Target, a PDZ domain-containing protein from Clupeocephala: MSPPLAMWEREAVVVELEKGESGLGFSILDYQVSHTDASKTVLVIRSLVPGGVADKDGRLLPGDRLMFVNETDLEGSSLDYAVHVLKSTGYGPVRIGVAKPLPVSRLLIVCVHSFAKFRL

Starting minibinder, 72 residues: QPLGSSMILTYIGEDGQPRELLIDDNHDVQLPDDPDEPFAIYIVFDRVANEVRVFRYDKATGEVTEPPSRLV

Modelled complex:
Amino acid sequence: MSPPLAMWEREAVVVELEKGESGLGFSILDYQVSHTDASKTVLVIRSLVPGGVADKDGRLLPGDRLMFVNETDLEGSSLDYAVHVLKSTGYGPVRIGVAKPLPVSRLLIVCVHSFAKFRL
Amino acid sequence: QPLGSSMILTYIGEDGQPRELLIDDNHDVQLPDDPDEPFAIYIVFDRVANEVRVFRYDKATGEVTEPPSRLV
Repeated sequence: MSPPLAMWEREAVVVELEKGESGLGFSILDYQVSHTDASKTVLVIRSLVPGGVADKDGRLLPGDRLMFVNETDLEGSSLDYAVHVLKSTGYGPVRIGVAKPLPVSRLLIVCVHSFAKFRL
Repeated sequence: QPLGSSMILTYIGEDGQPRELLIDDNHDVQLPDDPDEPFAIYIVFDRVANEVRVFRYDKATGEVTEPPSRLV
């Protein structure tokens, strides 16, 4: 189980989507959050398919952390496993648990300069 | 940094080619900061495109990369 992430709320929000022939209508990515456990990953919604099921529902948003689907816990799971689970759900209602991102500050030059190739 | 300025993030795309992302007032950036981590992770929320981009900075090499995403 991953340690709590300061960048997201701890409480899950459960969204129920009606999966149809076109799928759930969002894309996900992963990233690692800790060097002490390199196998730890966080699954994040990258984007919504315009007009797709998730987009029409309106509760899932880019930046949400994917925590579980139906009865399956996805915390710490690989991207491939999560995709397999999501694509393996049948048509009809799918319960998706997400954590909403905490409010963020705008980029600070000092932090950016230390770690990334930003230029003005 | 001027308030309300824009910045350019340079990174290596999936095809191995250098790419640029303009980050401006339509973006919010989260930066988890752990000085003991070998990598820095940048999460960029793009409000116009309605998407998030994630970048990994390798502190040993200076390389910035973007992992792929999967549609479901």

The binder's C-terminal V72 sits among target F26, V83, L86 and K87 and makes backbone hydrogen bonds to target L24 and F26. Its middle strands cover target L29 and Y31, while its first strand runs along target F118 and R119. All structures and binding effects here are computed estimates that no experiment has tested.

Each mutant is compared with the reference, the best design so far. Residues are the binder's unless marked as the target's.

## Mutant 1

E20 forms a salt bridge with target R119, D33 grazes target F115, and R53 lies near the like-charged target R46. Does E20->R/D33->E/R53->V improve predicted binding?

No, it makes it worse. None of the new residues holds a steady contact. Reversing the charge beside target R119 probably outweighs any relief of repulsion at position 53.

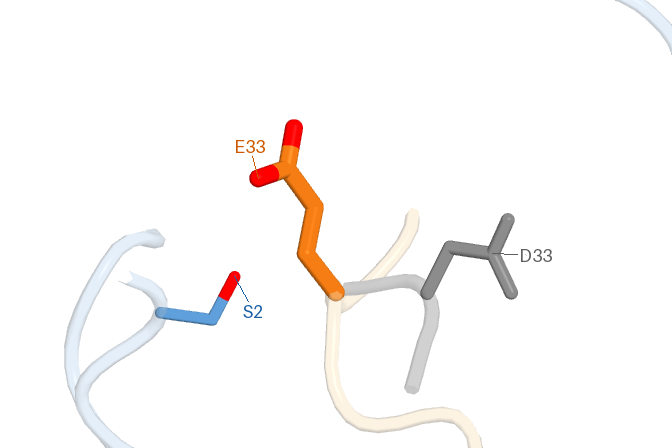
D33->E near target S2, with old side chains gray, new ones orange and target residues blue. Only one of the repeated predictions is pictured each time, with dashes for its possible hydrogen bonds; only those that persist from model to model count as bonds in the text.

## Mutant 2

T10 brushes target K117, and D28 packs against target V104. Briefly: T10->D/D28->N and predicted binding?

It improves, and this mutant becomes the reference. D10 gives target R119 a second acidic partner, the likely source of the gain, though N28, now just reaching target R106, may contribute.

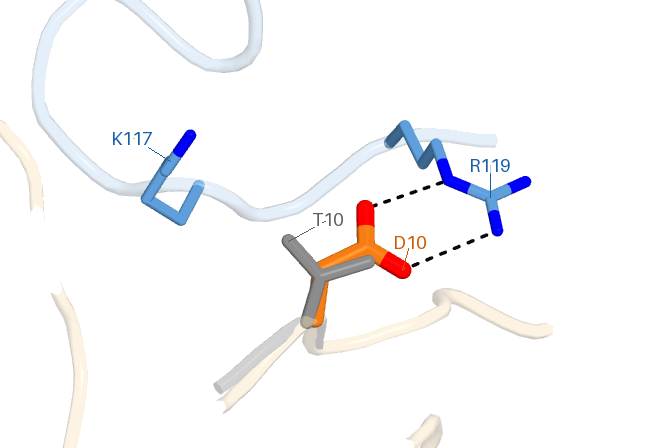
T10->D with target K117 and R119.

## Mutant 3

E51 pairs with target R46, P68 skims target L29 and L79, and L71 rests on target F26. What's the predicted verdict on E51->Y/P68->F/L71->Y?

Unfavorable: much weaker binding. Y51 meets target S47, Y71 meets target S27 and V49, and F68 gains little contact. Losing the salt bridge and the proline's rigidity may both hurt.

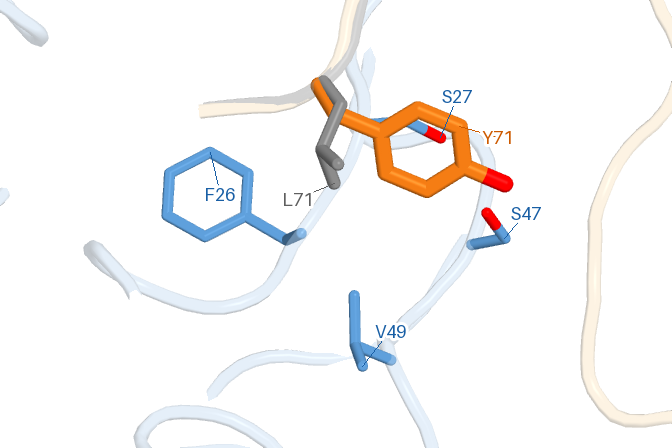
L71->Y with target F26, S27, S47 and V49.

## Mutant 4

V52 hydrogen-bonds through its backbone to target R46 and touches target P62 and G63; V54 covers target L29 and Y31. Does V52->W/V54->W strengthen modeled binding?

No, it weakens it greatly. The binder shifts: W52 loses the hydrogen bond and lands on target V104, while W54 meets target W8, Y31 and G63. Two tryptophans seem too bulky here.

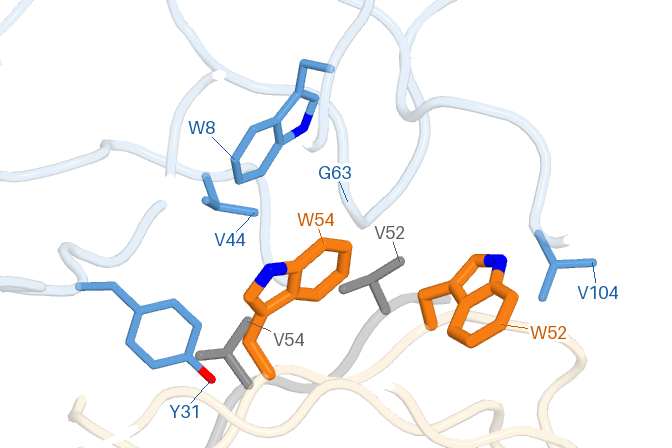
V52->W/V54->W with target W8, Y31, G63 and V104.

## Mutant 5

N50 leans on target P62, V54 on target L29 and Y31, and G62 lightly on target K117. Briefly: N50->V/V54->L/G62->W and expected binding?

It is badly impaired. No reliable binding arrangement emerges, so contacts cannot explain why. Asparagine and glycine tolerate unusual backbone angles, and replacing them may strain the fold.

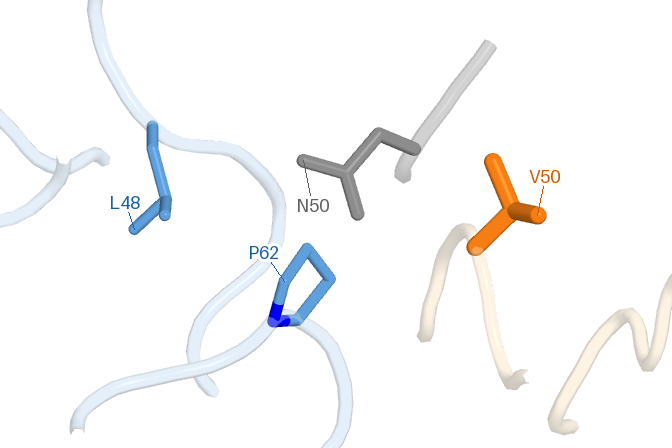
N50->V with target L48 and P62.

## Mutant 6

E37 hydrogen-bonds to target S34 and H35, I41 packs against target Y31, and V52 pairs its backbone with target R46. What's the computed verdict on E37->K/I41->V/V52->W?

Unfavorable: far weaker binding, with no trustworthy placement on the target. W52, shared with mutant 4, is a suspect but is never tested alone.

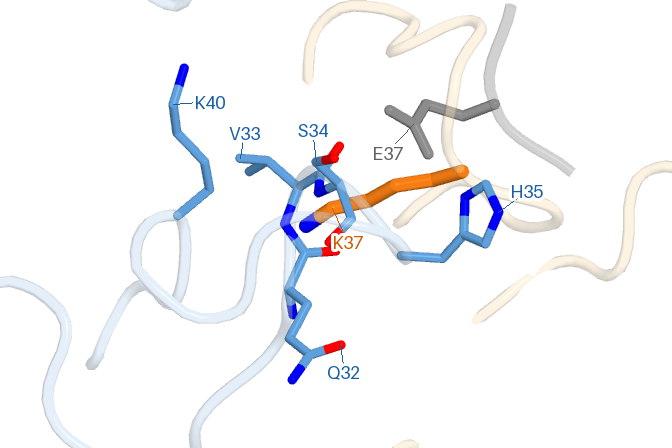
E37->K with target Q32, V33, S34, H35 and K40.

## Mutant 7

E37 again starts out hydrogen-bonded to target S34 and H35. Does E37->F alone improve predicted binding?

No, it's roughly neutral, and the reference stays. F37 lies along target Q32 through H35, while F39 loses target H35. New packing apparently offsets the lost contacts.

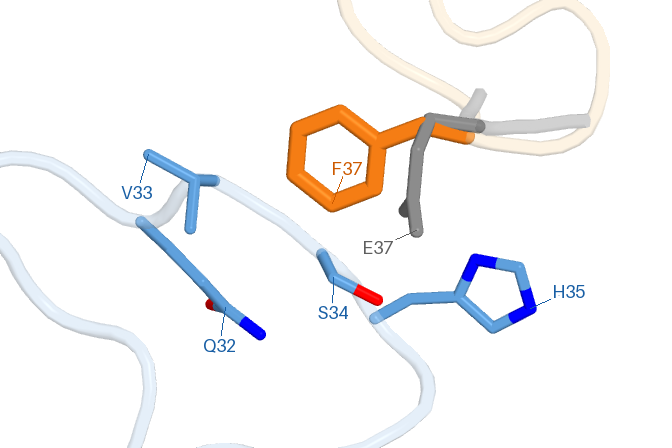
E37->F with target Q32, V33, S34 and H35.

## Mutant 8

F45 grazes target P62 and G63, V54 covers target L29 and Y31, and L71 touches target F26. Briefly: F45->I/V54->I/L71->F and modeled binding?

It is impaired. I45 has no lasting contact, I54 adds target V44, and F71 moves to target S27 and V49. The isoleucines may disturb how the middle strands sit, but this mutant cannot separate the three effects.

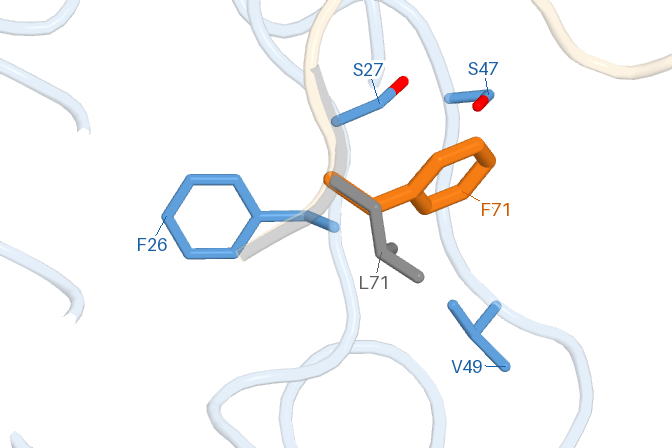
L71->F with target F26, S27, S47 and V49.

## Mutant 9

S5 brushes target R106, while D25 and E66 form salt bridges with target R106 and R46, respectively. What's the predicted verdict on S5->V/D25->Q/E66->Q?

Unfavorable: weaker binding. All three positions lose contact and the binder shifts, probably because neutral glutamines cannot replace the two charge pairs.

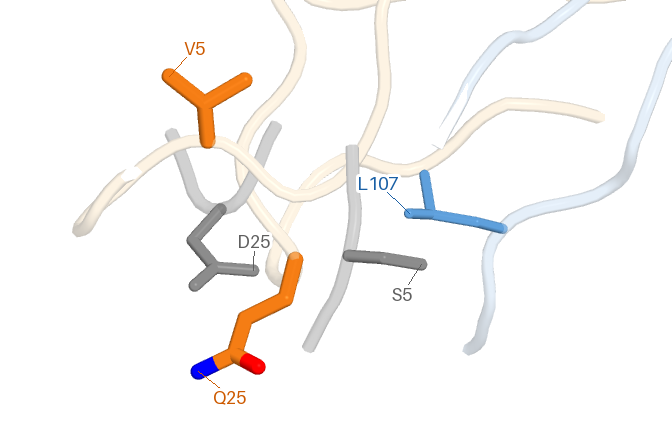
D25->Q/S5->V with target L107.

## Mutant 10

E20 pairs with target R119, and V72 fills the pocket lined by target F26, V83 and L86. Does E20->D/V72->K improve expected binding?

No, it makes it far worse, and no convincing complex forms. Putting a charged lysine into a hydrophobic pocket is the likelier cause, though the shorter D20 may also matter.

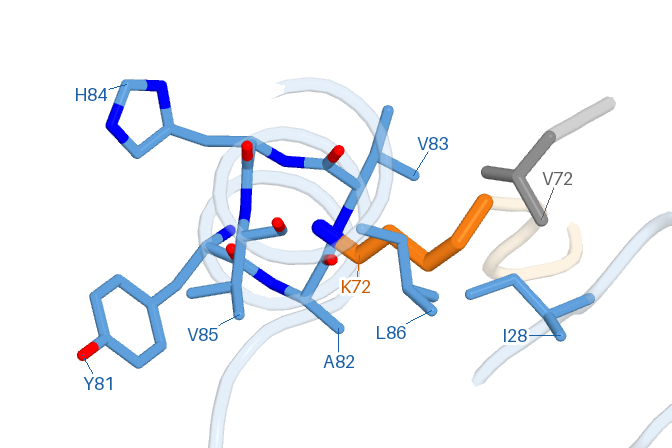
V72->K with target I28, V83 and L86.

## Mutant 11

L31 has no stable target contact, and Y42 packs against target F118. Briefly: L31->F/Y42->F and predicted binding?

Essentially no effect, so the reference stands. Both phenylalanines reach target F115, and F42 keeps target F118. The hydroxyl seems dispensable, and extra contact does not guarantee a gain.

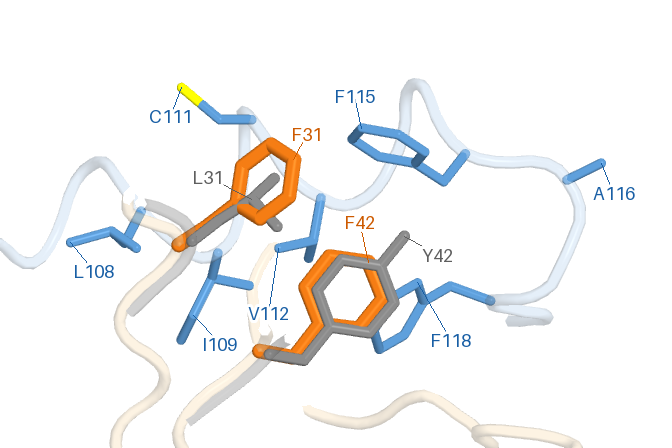
Y42->F/L31->F with target V112, F115 and F118.

## Mutant 12

L71 rests on target F26. What's the computed verdict on L71->F alone?

Favorable: stronger binding, and a new reference. F71 packs against target S27 and V49, a surface the longer side chain presumably covers better. The loss in mutant 8 therefore points to F45->I, V54->I or both.

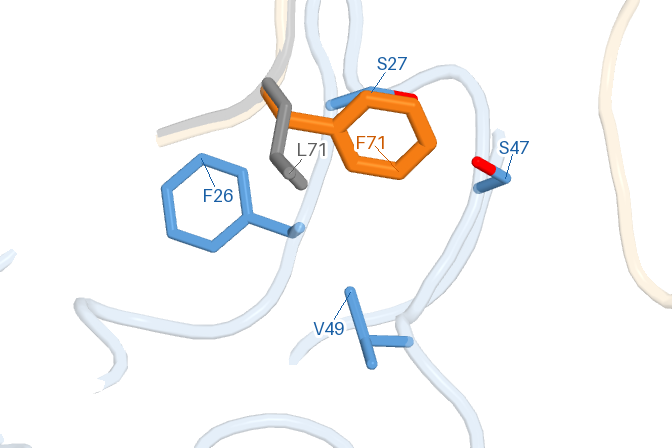
L71->F with target F26, S27, S47 and V49.

## Mutant 13

H27 just reaches target R106, and D33 holds no steady contact. Does H27->F/D33->S improve modeled binding?

No, it makes it worse. F27 still only brushes target R106, and S33 grazes target P4. These faint contacts don't explain the loss.

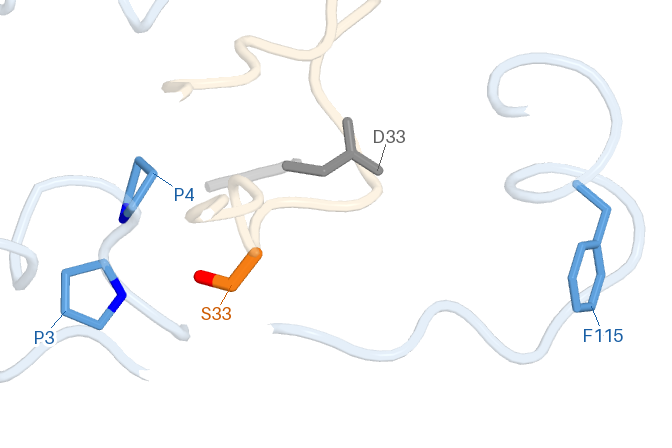
D33->S with target P3, P4 and F115.

## Mutant 14

D10 pairs with target R119, Q30 packs against target M7, and F45 skims target G63. Briefly: D10->A/Q30->E/F45->M and expected binding?

It is severely impaired. All three lose contact, the binder shifts, and I8 loses its backbone hydrogen bond to target R119. D10 plausibly helps hold the first strand in place, though the other substitutions may share the blame.

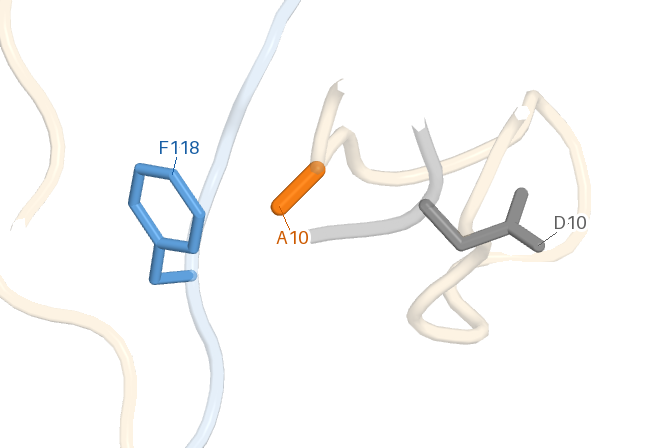
D10->A with target F118.

## Mutant 15

S6 grazes target L120, the binder's M7 touches target L108, V112 and F118, and P32 meets target M7. What's the predicted verdict on S6->P/M7->A/P32->I?

Favorable: stronger binding, so this becomes the reference. P6 and I32 keep their predecessors' partners, A7 retains only target F118, and Q1 gains target H113. The contacts offer no clear explanation; proline may stiffen the approach to the first strand.

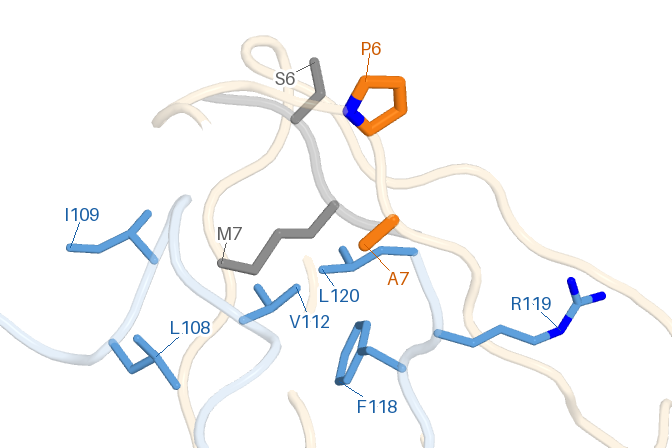
M7->A/S6->P with target L108, V112, F118 and L120.

## Mutant 16

L9 touches target K117 and F118, E37 hydrogen-bonds to target H35, and F71 covers target S27 and V49. Does L9->F/E37->K/F71->L improve computed binding?

No, it makes it much worse. F9 keeps the same partners, K37 loses the hydrogen bonds, and L71 returns to target F26. Undoing the gain at 71 probably costs something, and lysine may offer too little packing to compensate as F37 does.

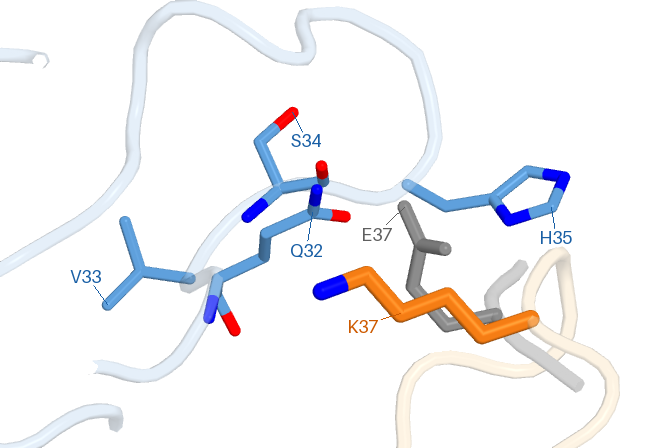
E37->K with target Q32, V33, S34 and H35.

## Mutant 17

P68 skims target L29 and L79; V72 occupies its pocket, hydrogen-bonded to the backbone of target L24 and F26. Briefly: P68->L/V72->L and predicted binding?

It drops sharply. L68 touches as lightly as proline, while L72 adds target I28 but loses the bond to target L24. Leucine may be too long to seat the terminus properly, although losing P68, as in mutant 3, could also matter.

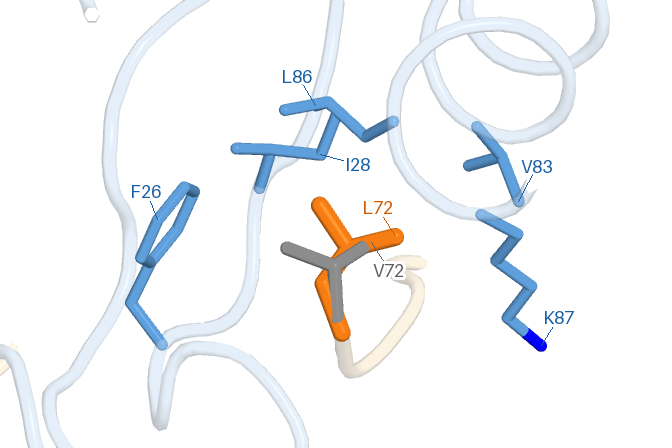
V72->L with target F26, I28, V83, L86 and K87.

## Mutant 18

R53 lies near target R46, P67 grazes target D30, and F71 covers target S27 and V49. What's the modeled verdict on R53->P/P67->L/F71->R?

Favorable: stronger binding, and another new reference. P53 removes a like-charge pairing, L67 packs against target Y31, and R71 keeps target V49. Less repulsion and added packing may both help, and position 71 evidently need not be aromatic.

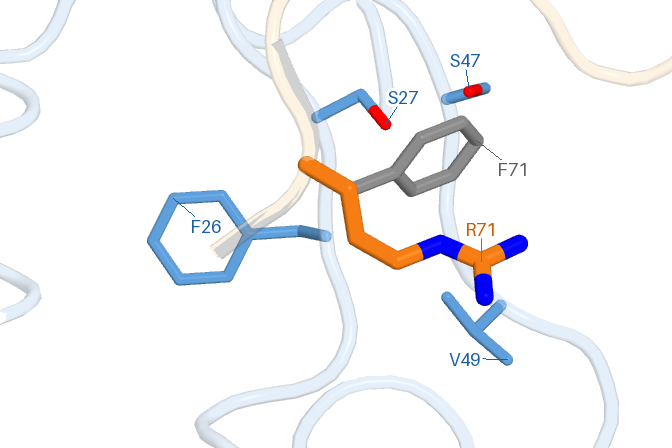
F71->R with target F26, S27, S47 and V49.

## What the target wants

Mutant 18 is the best design overall, predicted to bind far better than the start. It carries S6->P/M7->A/T10->D/D28->N/P32->I/R53->P/P67->L/L71->R.

Final sequence: QPLGSPAILDYIGEDGQPRELLIDDNHNVQLIDDPDEPFAIYIVFDRVANEVPVFRYDKATGEVTELPSRRV

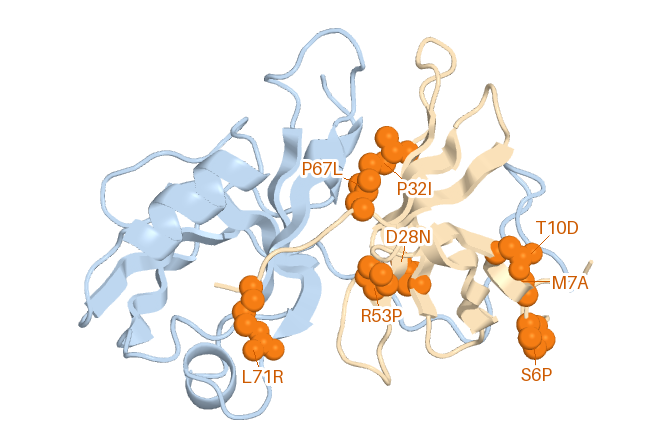
The final complex, with the target pale blue, the binder pale orange and side chains that differ from the start as orange spheres.

The predictions favor a terminal V72 in the hydrophobic pocket of target F26, V83 and L86, with its backbone hydrogen bonds intact. Beside it, position 71 appears to suit a side chain that reaches target V49, such as phenylalanine or arginine.

They also favor acids facing the target's arginines: D10 and E20 at target R119, and E51 and E66 at target R46. Compact valines at 52 and 54 suit the middle of the interface, where I41, I43, V54 and L67 pack against target Y31. L9 and Y42 supply nonpolar surface for target F118, and position 37 accepts either glutamate or phenylalanine.

The predictions argue against lysine or leucine at 72, tryptophan at 52 or 54, lysine at 37, replacing F45 or P68, and removing the salt-bridging acids. These warnings all come from combined substitutions, so each individual cause remains an inference.